# Side-chain replacements in a nanobody designed against a RelE/ParE family toxin

The target was a bacterial RelE/ParE family toxin from a type II toxin-antitoxin system, and the binder was a 124-residue nanobody (VHH). All structures were computer models, and the effects on binding were predicted from them rather than measured.

Target sequence: MAYKLAIPEHTEHQIDKCISYIVNTLRNPSAASAVLDDIEHAYDLLEETAESFAFCKDPYLQSKGYRKLTLEKHDYVFIYRVDGETVYLAGFFHMLENYRTKL

Starting design: QVQLVESGGGLVQPGGSLRLSCVASGFTSETFNNSSFGWFRQAPGKEREGLSLIGNAGSRYTSYSDSVKGRFTISRDNAKNTVYLQMNSLKPEDTAVYYCVAVVNRGGDVYEYWGQGTQVTVSS

Folding the sequences together gives this model.
Amino acid sequence: MAYKLAIPEHTEHQIDKCISYIVNTLRNPSAASAVLDDIEHAYDLLEETAESFAFCKDPYLQSKGYRKLTLEKHDYVFIYRVDGETVYLAGFFHMLENYRTKL
Amino acid sequence: QVQLVESGGGLVQPGGSLRLSCVASGFTSETFNNSSFGWFRQAPGKEREGLSLIGNAGSRYTSYSDSVKGRFTISRDNAKNTVYLQMNSLKPEDTAVYYCVAVVNRGGDVYEYWGQGTQVTVSS
Repeated sequence: MAYKLAIPEHTEHQIDKCISYIVNTLRNPSAASAVLDDIEHAYDLLEETAESFAFCKDPYLQSKGYRKLTLEKHDYVFIYRVDGETVYLAGFFHMLENYRTKL
Repeated sequence: QVQLVESGGGLVQPGGSLRLSCVASGFTSETFNNSSFGWFRQAPGKEREGLSLIGNAGSRYTSYSDSVKGRFTISRDNAKNTVYLQMNSLKPEDTAVYYCVAVVNRGGDVYEYWGQGTQVTVSS
């Protein structure tokens, strides 16, 4: 593995809210499991090749070194940056969120 | 012949504890380890409510509904093909039939298996 993931508590909380919504509000354990699998796949990609993914298009986020990884099968994104050997997962958002204001 | 068998329900006083078990009968160890599991409940006259989910063995991710967070804990014993729900600080509002669910991904297809349920009654 080329990188270590740093997942701060607020990003873990964002993921938990997403999964809890699918399980509890949508009552769809299959969809929740699928999103978890996709997140785990995203972790693997970041641990292997985090610097292969594009910087955010938003100029402010780009200037801060933030990159975006969209989940392969679901409309969620990780916003992250690379600091040496560490991938800092700054946030987890739905694709349609205005996540610039939340970073 | 895959089935989920819940056990451990019963009558308990408010403030008490119960531990529910869900045995995944007919699962191979590989299938069990690659499956996610959850707990749901349904009180009479109410819609089924999702309570918790635990990811596959490699993930170990857990989630909880606000109504049970801090009181209930989901866990899995991969050697026994069993999932647990530890329920503490039980309230009369927790009275329901509790169901285990398995989400199995096999060959790109997703299968959902539900247990028959176990009754939990919280009453003085």

Residues were numbered sequentially along each chain, not by an antibody scheme. The starting nanobody lay against a largely helical face of the target. In CDR3, Val101, Val103 and Glu112 gathered around target Pro29, with Glu112 also hydrogen-bonded to target Ser30. Ser36 in CDR1 hydrogen-bonded to target Ser33. In CDR2, Leu53 met target Val23 and Ala32, while Tyr61 covered target Ile15, Asp16, Ile19 and Leu36.

The framework took part too: Phe40 rested on target Val23, Arg27 and Pro29, and Glu47 and Lys69 formed salt bridges with target Arg27 and Asp16, respectively. Each mutant was made from, and compared with, the best design so far, called the parent sequence.

## 1. Val103→Ile + Asn105→Arg

The predicted verdict on Val103→Ile + Asn105→Arg was an improved binder. Ile103 kept valine's contacts with target Pro29, Ser30 and Ser33 while offering more nonpolar surface. Asn105 had only grazed target Asp37, whereas the longer, positive arginine formed a salt bridge with it. Other contacts shifted: binder Arg60 gained a salt bridge to target Asp44, and binder Tyr61 lost its hydrogen bond to target Asp16. Neither CDR3 replacement could be credited alone, and both entered the parent sequence.

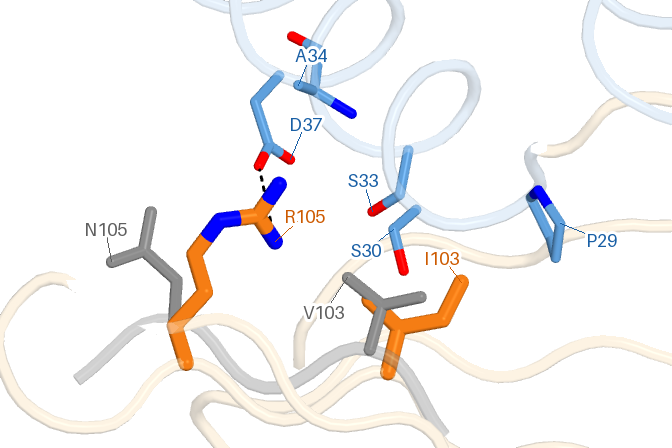
Val103→Ile + Asn105→Arg near target Pro29, Ser30, Ser33 and Asp37, with old side chains gray, new ones orange and target residues blue. Here and below, any dashes link polar atoms that lie close in one sampled model; the text counts only contacts that most of the models share.

## 2. Ser36→Asn + Glu112→Phe

In predicted binding, Ser36→Asn + Glu112→Phe was severely impaired. The original residues had hydrogen-bonded to target Ser33 and Ser30, respectively. Phenylalanine's side chain cannot make such a bond, and asparagine needs more room than serine. The mutant could not be placed reliably on the target, so these explanations remained inferences.

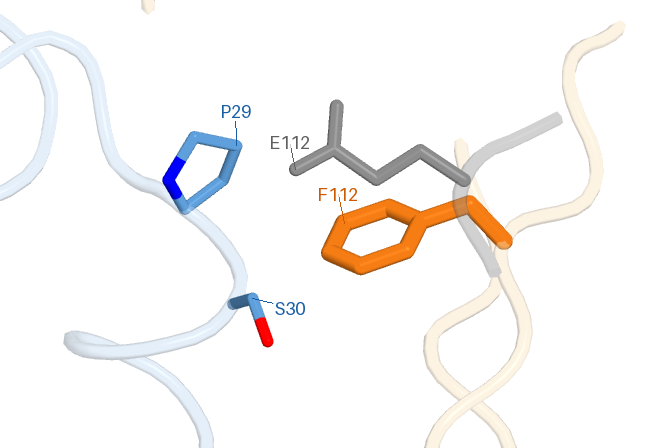
Glu112→Phe beside target Pro29 and Ser30.

## 3. Leu53→Tyr + Ile103→Val

With Leu53→Tyr + Ile103→Val, modelled association was strongly disfavored relative to the parent sequence. Leu53 had nestled against target Ala32 and Leu36, and Ile103 against the patch around target Pro29; no dependable arrangement emerged for the mutant. Since the starting design had accommodated Val103, a bulky tyrosine crowding a nonpolar site seemed the likelier cause, though it was not tested alone.

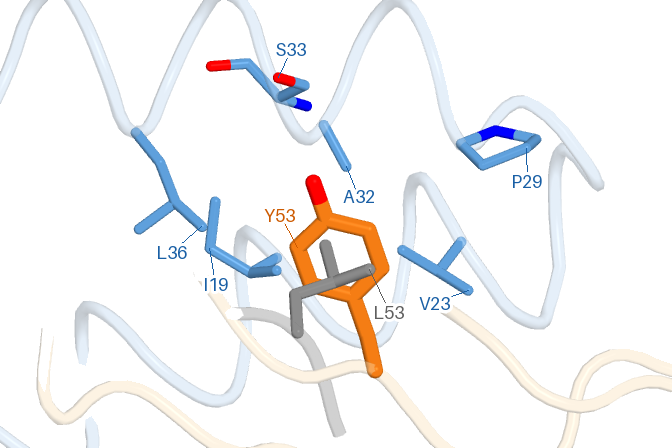
Leu53→Tyr near target Val23, Ala32 and Leu36.

## 4. Arg60→Lys + Ile103→Thr

Arg60→Lys + Ile103→Thr was predicted to be a much weaker binder than its parent. Arg60 in CDR2 had lain against target Tyr43 and formed salt bridges with target Glu40, Asp44 and Glu47. Lysine kept the charge but merely brushed Glu40, suggesting that this acidic cluster suited arginine's broad guanidinium group. The smaller, polar Thr103 also lost contact with target Pro29.

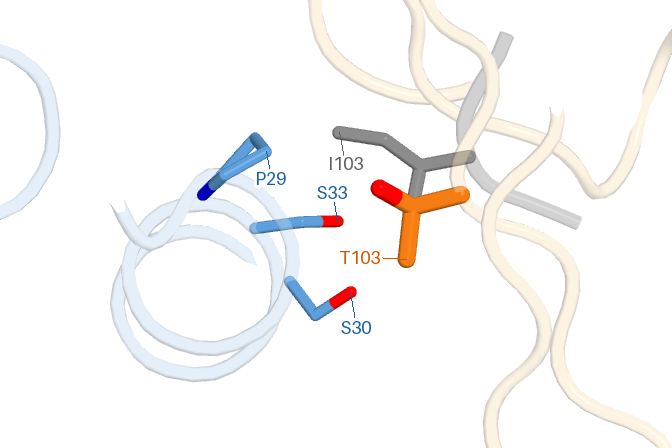
Ile103→Thr beside target Pro29, Ser30 and Ser33.

## 5. Ser36→Leu + Ile103→Gly + Val110→Leu

After Ser36→Leu + Ile103→Gly + Val110→Leu, the complex was expected to form far less readily. Leucine removed the hydroxyl that had bonded to target Ser33, and glycine removed the side chain covering target Pro29, Ser30 and Ser33. Val110 in CDR3 had scarcely reached target Ser30. The mutant's placement was too uncertain to reveal new contacts.

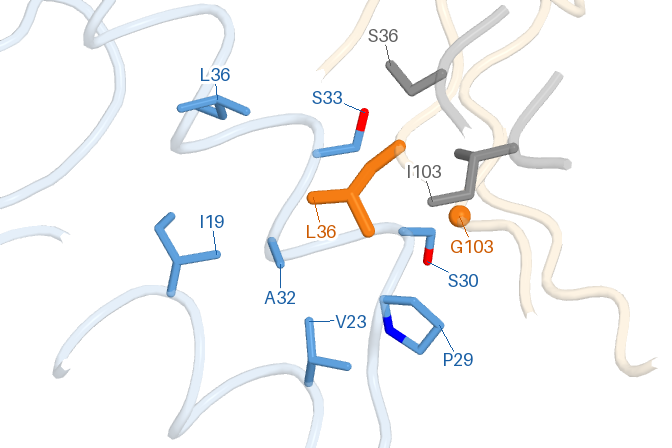
Ser36→Leu + Ile103→Gly near target Pro29, Ser30, Ala32 and Ser33.

## 6. Ser59→His + Ile103→Thr

The computed consequence of Ser59→His + Ile103→Thr was greatly weakened binding. Ser59 in CDR2 had hydrogen-bonded to target Glu40, where a histidine ring may have fitted poorly. Threonine again reduced the nonpolar surface available to target Pro29. Without a trustworthy model of the complex, neither explanation could be checked.

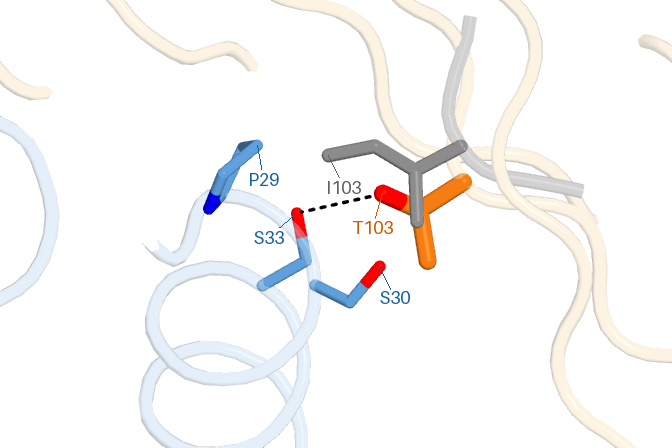
Ile103→Thr with target Pro29, Ser30 and Ser33.

## 7. Asn56→Arg + Tyr61→Phe

Asn56→Arg + Tyr61→Phe came out as an impaired binder in the prediction. Arg56 in CDR2 turned a glancing contact with target Asp37 into a salt bridge. Tyr61 had rested on target Leu36 and Tyr43 in the parent sequence, whereas Phe61, lacking the hydroxyl, met target Ile15 and Leu36. These contacts did not clearly explain the decline.

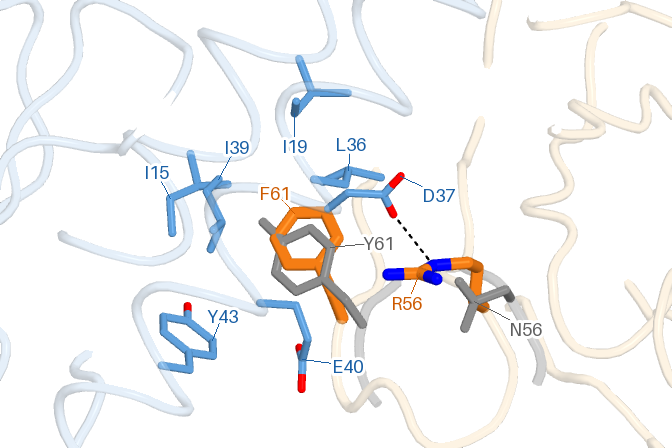
Asn56→Arg + Tyr61→Phe near target Ile15, Leu36, Asp37 and Tyr43.

## 8. Ser36→Leu + Tyr61→Val + Thr62→Tyr

Modelled binding of Ser36→Leu + Tyr61→Val + Thr62→Tyr was sharply impaired. Leu36 of the binder could not reproduce serine's hydrogen bond to target Ser33. Valine removed the ring lying on target Leu36 and Tyr43, while tyrosine added bulk where Thr62 had only skimmed target Asp16. No clear binding mode emerged to separate these effects.

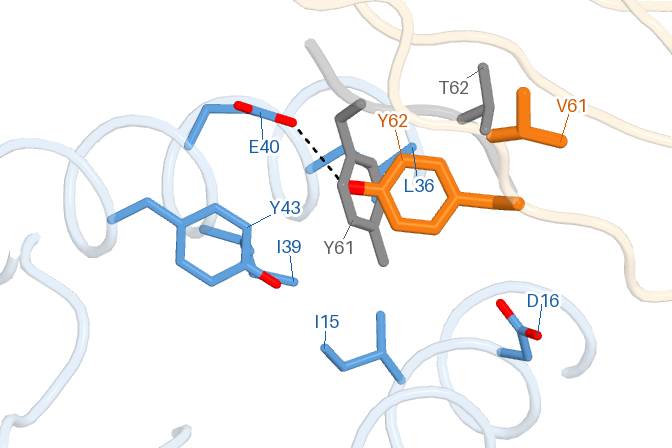
Tyr61→Val + Thr62→Tyr near target Asp16, Leu36 and Tyr43.

## 9. Tyr61→Phe + Arg105→Tyr

For the binder carrying Tyr61→Phe + Arg105→Tyr, association was predicted to be disfavored relative to the parent sequence. Phe61 kept target Leu36 and Tyr43 as neighbors and added target Ile15, Ile39 and Glu40. Tyr105 exchanged the salt bridge for hydrogen bonds to target Ser33 and Asp37. Broader contact therefore did not guarantee a better design.

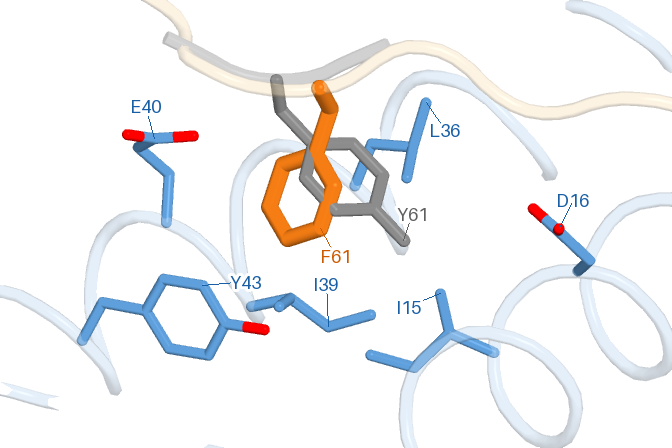
Tyr61→Phe among target Ile15, Leu36, Ile39, Glu40 and Tyr43.

## 10. Ser35→Ala + Arg105→Tyr + Arg106→Glu

Ser35→Ala + Arg105→Tyr + Arg106→Glu was computed to be a far weaker binder. Tyr105 gave up the salt bridge to target Asp37, hydrogen-bonding instead to target Ser33 and the backbone of target Ser30 and Ala34. Binder positions 35 and 106 had no persistent target contact before or after, so contacts left the size of the loss unexplained. Removing two positive charges and adding a negative one may have suited this acidic face poorly.

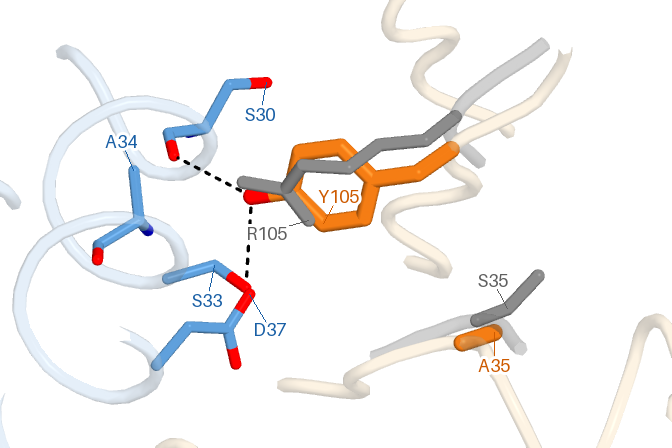
Ser35→Ala + Arg105→Tyr with target Ser30, Ser33, Ala34 and Asp37.

## 11. Gly58→Asn + Arg105→Met

With Gly58→Asn + Arg105→Met, the complex was predicted to form much less readily. Neutral methionine could not sustain the salt bridge to target Asp37. Gly58 had made only marginal contact with target Glu40, but its flexibility may have helped shape CDR2. The mutant's position on the target remained unresolved.

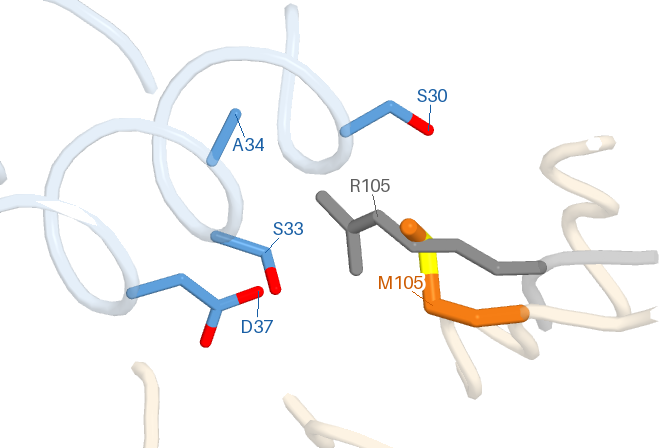
Arg105→Met near target Ser30, Ser33, Ala34 and Asp37.

## 12. Tyr61→Ser + Arg105→Tyr + Glu112→Asp

Tyr61→Ser + Arg105→Tyr + Glu112→Asp resulted in strengthened predicted binding. Ser61 traded the ring's contacts with target Leu36 and Tyr43 for a hydrogen bond to target Glu40, against which binder Ser59 now also settled. Tyr105 lost the salt bridge to target Asp37 and touched the helix only lightly. The shorter Asp112 kept the bond to target Ser30 but no longer covered target Pro29.

A better CDR2 fit around target Glu40 may have outweighed the lost contacts, although no mutant isolated it. All three replacements passed into the parent sequence.

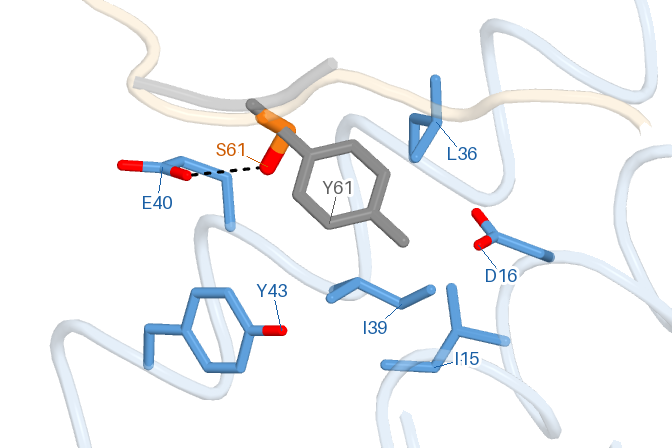
Tyr61→Ser near target Leu36, Glu40 and Tyr43.

## 13. Leu53→Phe + Ile103→Met

The computed verdict on Leu53→Phe + Ile103→Met was a greatly impaired binder. The nanobody shifted on the target: Phe53 left target Ala32 and Leu36 for target Phe55, Ser63, Lys64 and Gly65, and Met103 left the target's Pro29 patch for its Lys64. Binder Arg60 lost its salt bridge to target Asp44. The new side chains may have been the wrong shape for the original site.

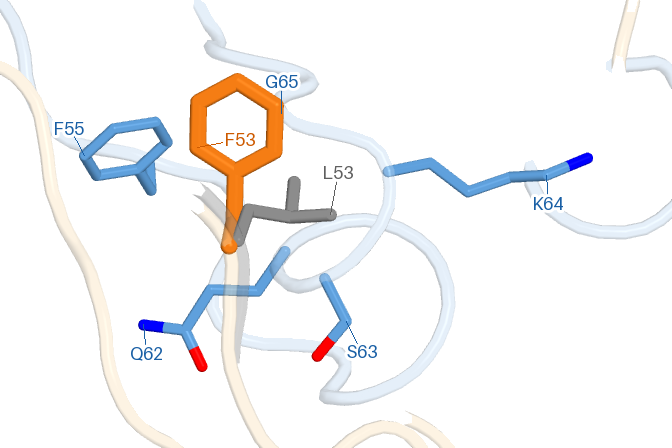
Leu53→Phe near target Phe55, Ser63, Lys64 and Gly65, with the old binder laid onto the new pose.

## 14. Ser36→Asn + Arg60→Met

In predicted binding, Ser36→Asn + Arg60→Met was heavily impaired. Methionine lacked the charge behind arginine's salt bridges to target Glu40, Asp44 and Glu47, and asparagine replaced the small hydroxyl-bearing partner of target Ser33. Either change could have mattered, and the modelling produced no convincing complex.

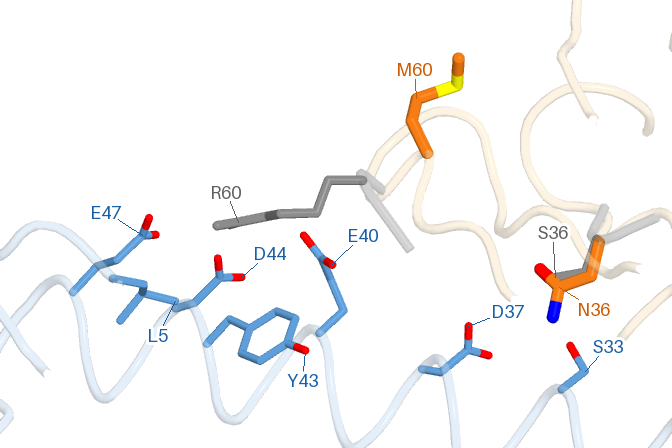
Ser36→Asn + Arg60→Met laid onto the earlier design's pose, near target Ser33, Glu40, Asp44 and Glu47.

## 15. Ser59→Lys + Ser61→Tyr

Compared with the parent sequence, Ser59→Lys + Ser61→Tyr was modelled as a much weaker binder. Both serines had hydrogen-bonded to target Glu40. Lys59 lay along target Asp37 and Glu40 without forming a salt bridge, while Tyr61 met target Leu36 and made a backbone hydrogen bond with Glu40. Small hydroxyl side chains appeared to suit this spot better than the bulky pair.

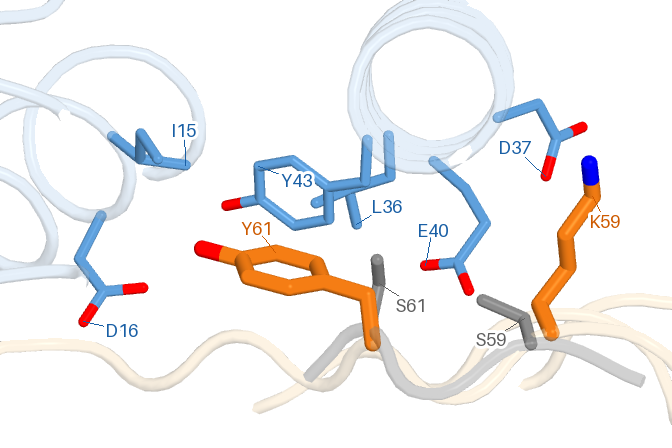
Ser59→Lys + Ser61→Tyr near target Leu36, Asp37 and Glu40.

## 16. Asn56→Arg + Asp112→Glu

For Asn56→Arg + Asp112→Glu, predicted association was favored over the parent sequence. Asn56 had lacked a stable contact, whereas arginine formed a salt bridge with target Asp37. Glu112 regained target Pro29 while keeping its bond to target Ser30. Unlike in mutant 7, binder Arg105 was no longer present to share Asp37, which may have made Arg56 more useful, though the accompanying replacement also differed. Both replacements were carried forward.

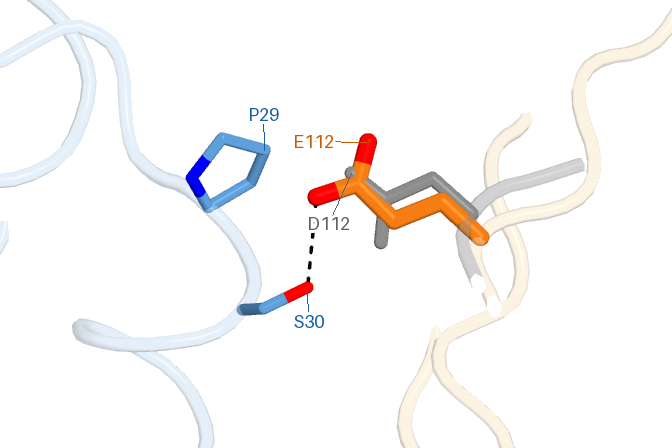
Asp112→Glu beside target Pro29 and Ser30.

## 17. Ser61→Leu + Tyr105→Lys

After Ser61→Leu + Tyr105→Lys, the complex was expected to form about as readily as before. Ser61 had touched target Leu36 and bonded to target Glu40; leucine lost that bond but spread across target Leu36, Ile39, Glu40 and Tyr43. Lys105 replaced tyrosine's faint contacts with a salt bridge to target Asp37, while binder Ser59 no longer pressed against Glu40. Gains and losses apparently balanced, and the parent sequence was retained.

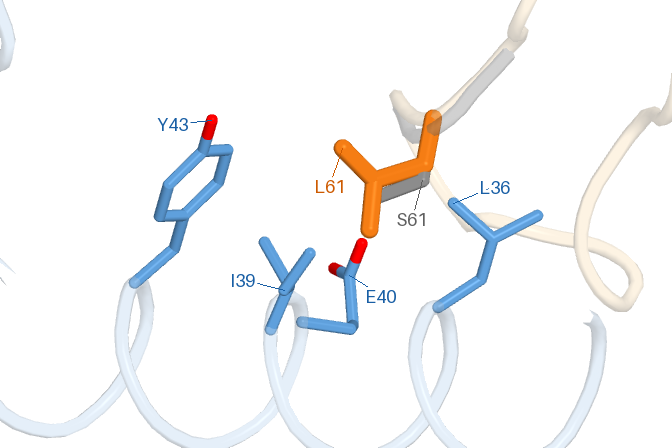
Ser61→Leu among target Leu36, Ile39, Glu40 and Tyr43.

## The final design and what the target favored

Mutant 16 was the best design overall, with a confidently modelled interface and far better predicted binding than the start. Its net replacements were Asn56→Arg + Tyr61→Ser + Val103→Ile + Asn105→Tyr.

Final sequence: QVQLVESGGGLVQPGGSLRLSCVASGFTSETFNNSSFGWFRQAPGKEREGLSLIGRAGSRSTSYSDSVKGRFTISRDNAKNTVYLQMNSLKPEDTAVYYCVAIVYRGGDVYEYWGQGTQVTVSS

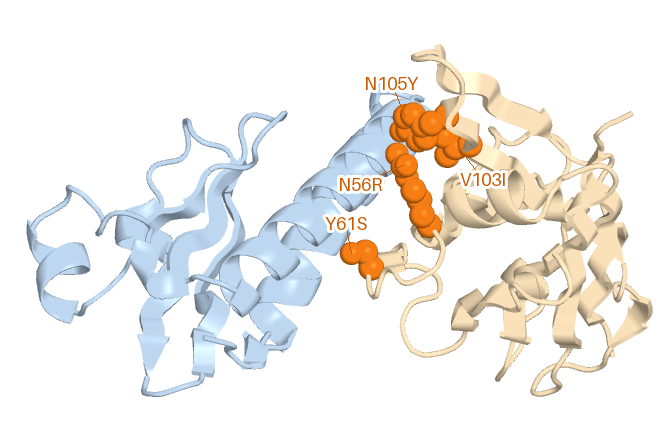
The final complex, with the target pale blue, the binder pale orange and side chains differing from the start as orange spheres.

The predictions favored well-placed positive charge along the target's acidic helix: binder Arg60 facing target Glu40, Asp44 and Glu47, and a basic partner for target Asp37, supplied from binder position 56 or 105. Around target Glu40 they favored small hydrogen-bonding residues at 59 and 61, although Leu61 was tolerated alongside Lys105.

Elsewhere they favored aliphatic Leu53 against target Ala32 and Leu36, Ile103 over target Pro29, and Ser36 and Glu112 as polar partners for target Ser33 and Ser30. Framework Phe40, Glu47 and Lys69 also carried the interface but were never varied.

Because every mutant combined replacements, the cautions for single positions remained inferences. The predictions argued against aromatic rings at binder position 53, larger residues at 36 or 59, replacing Arg60 or Ile103, and making CDR3 markedly more negative.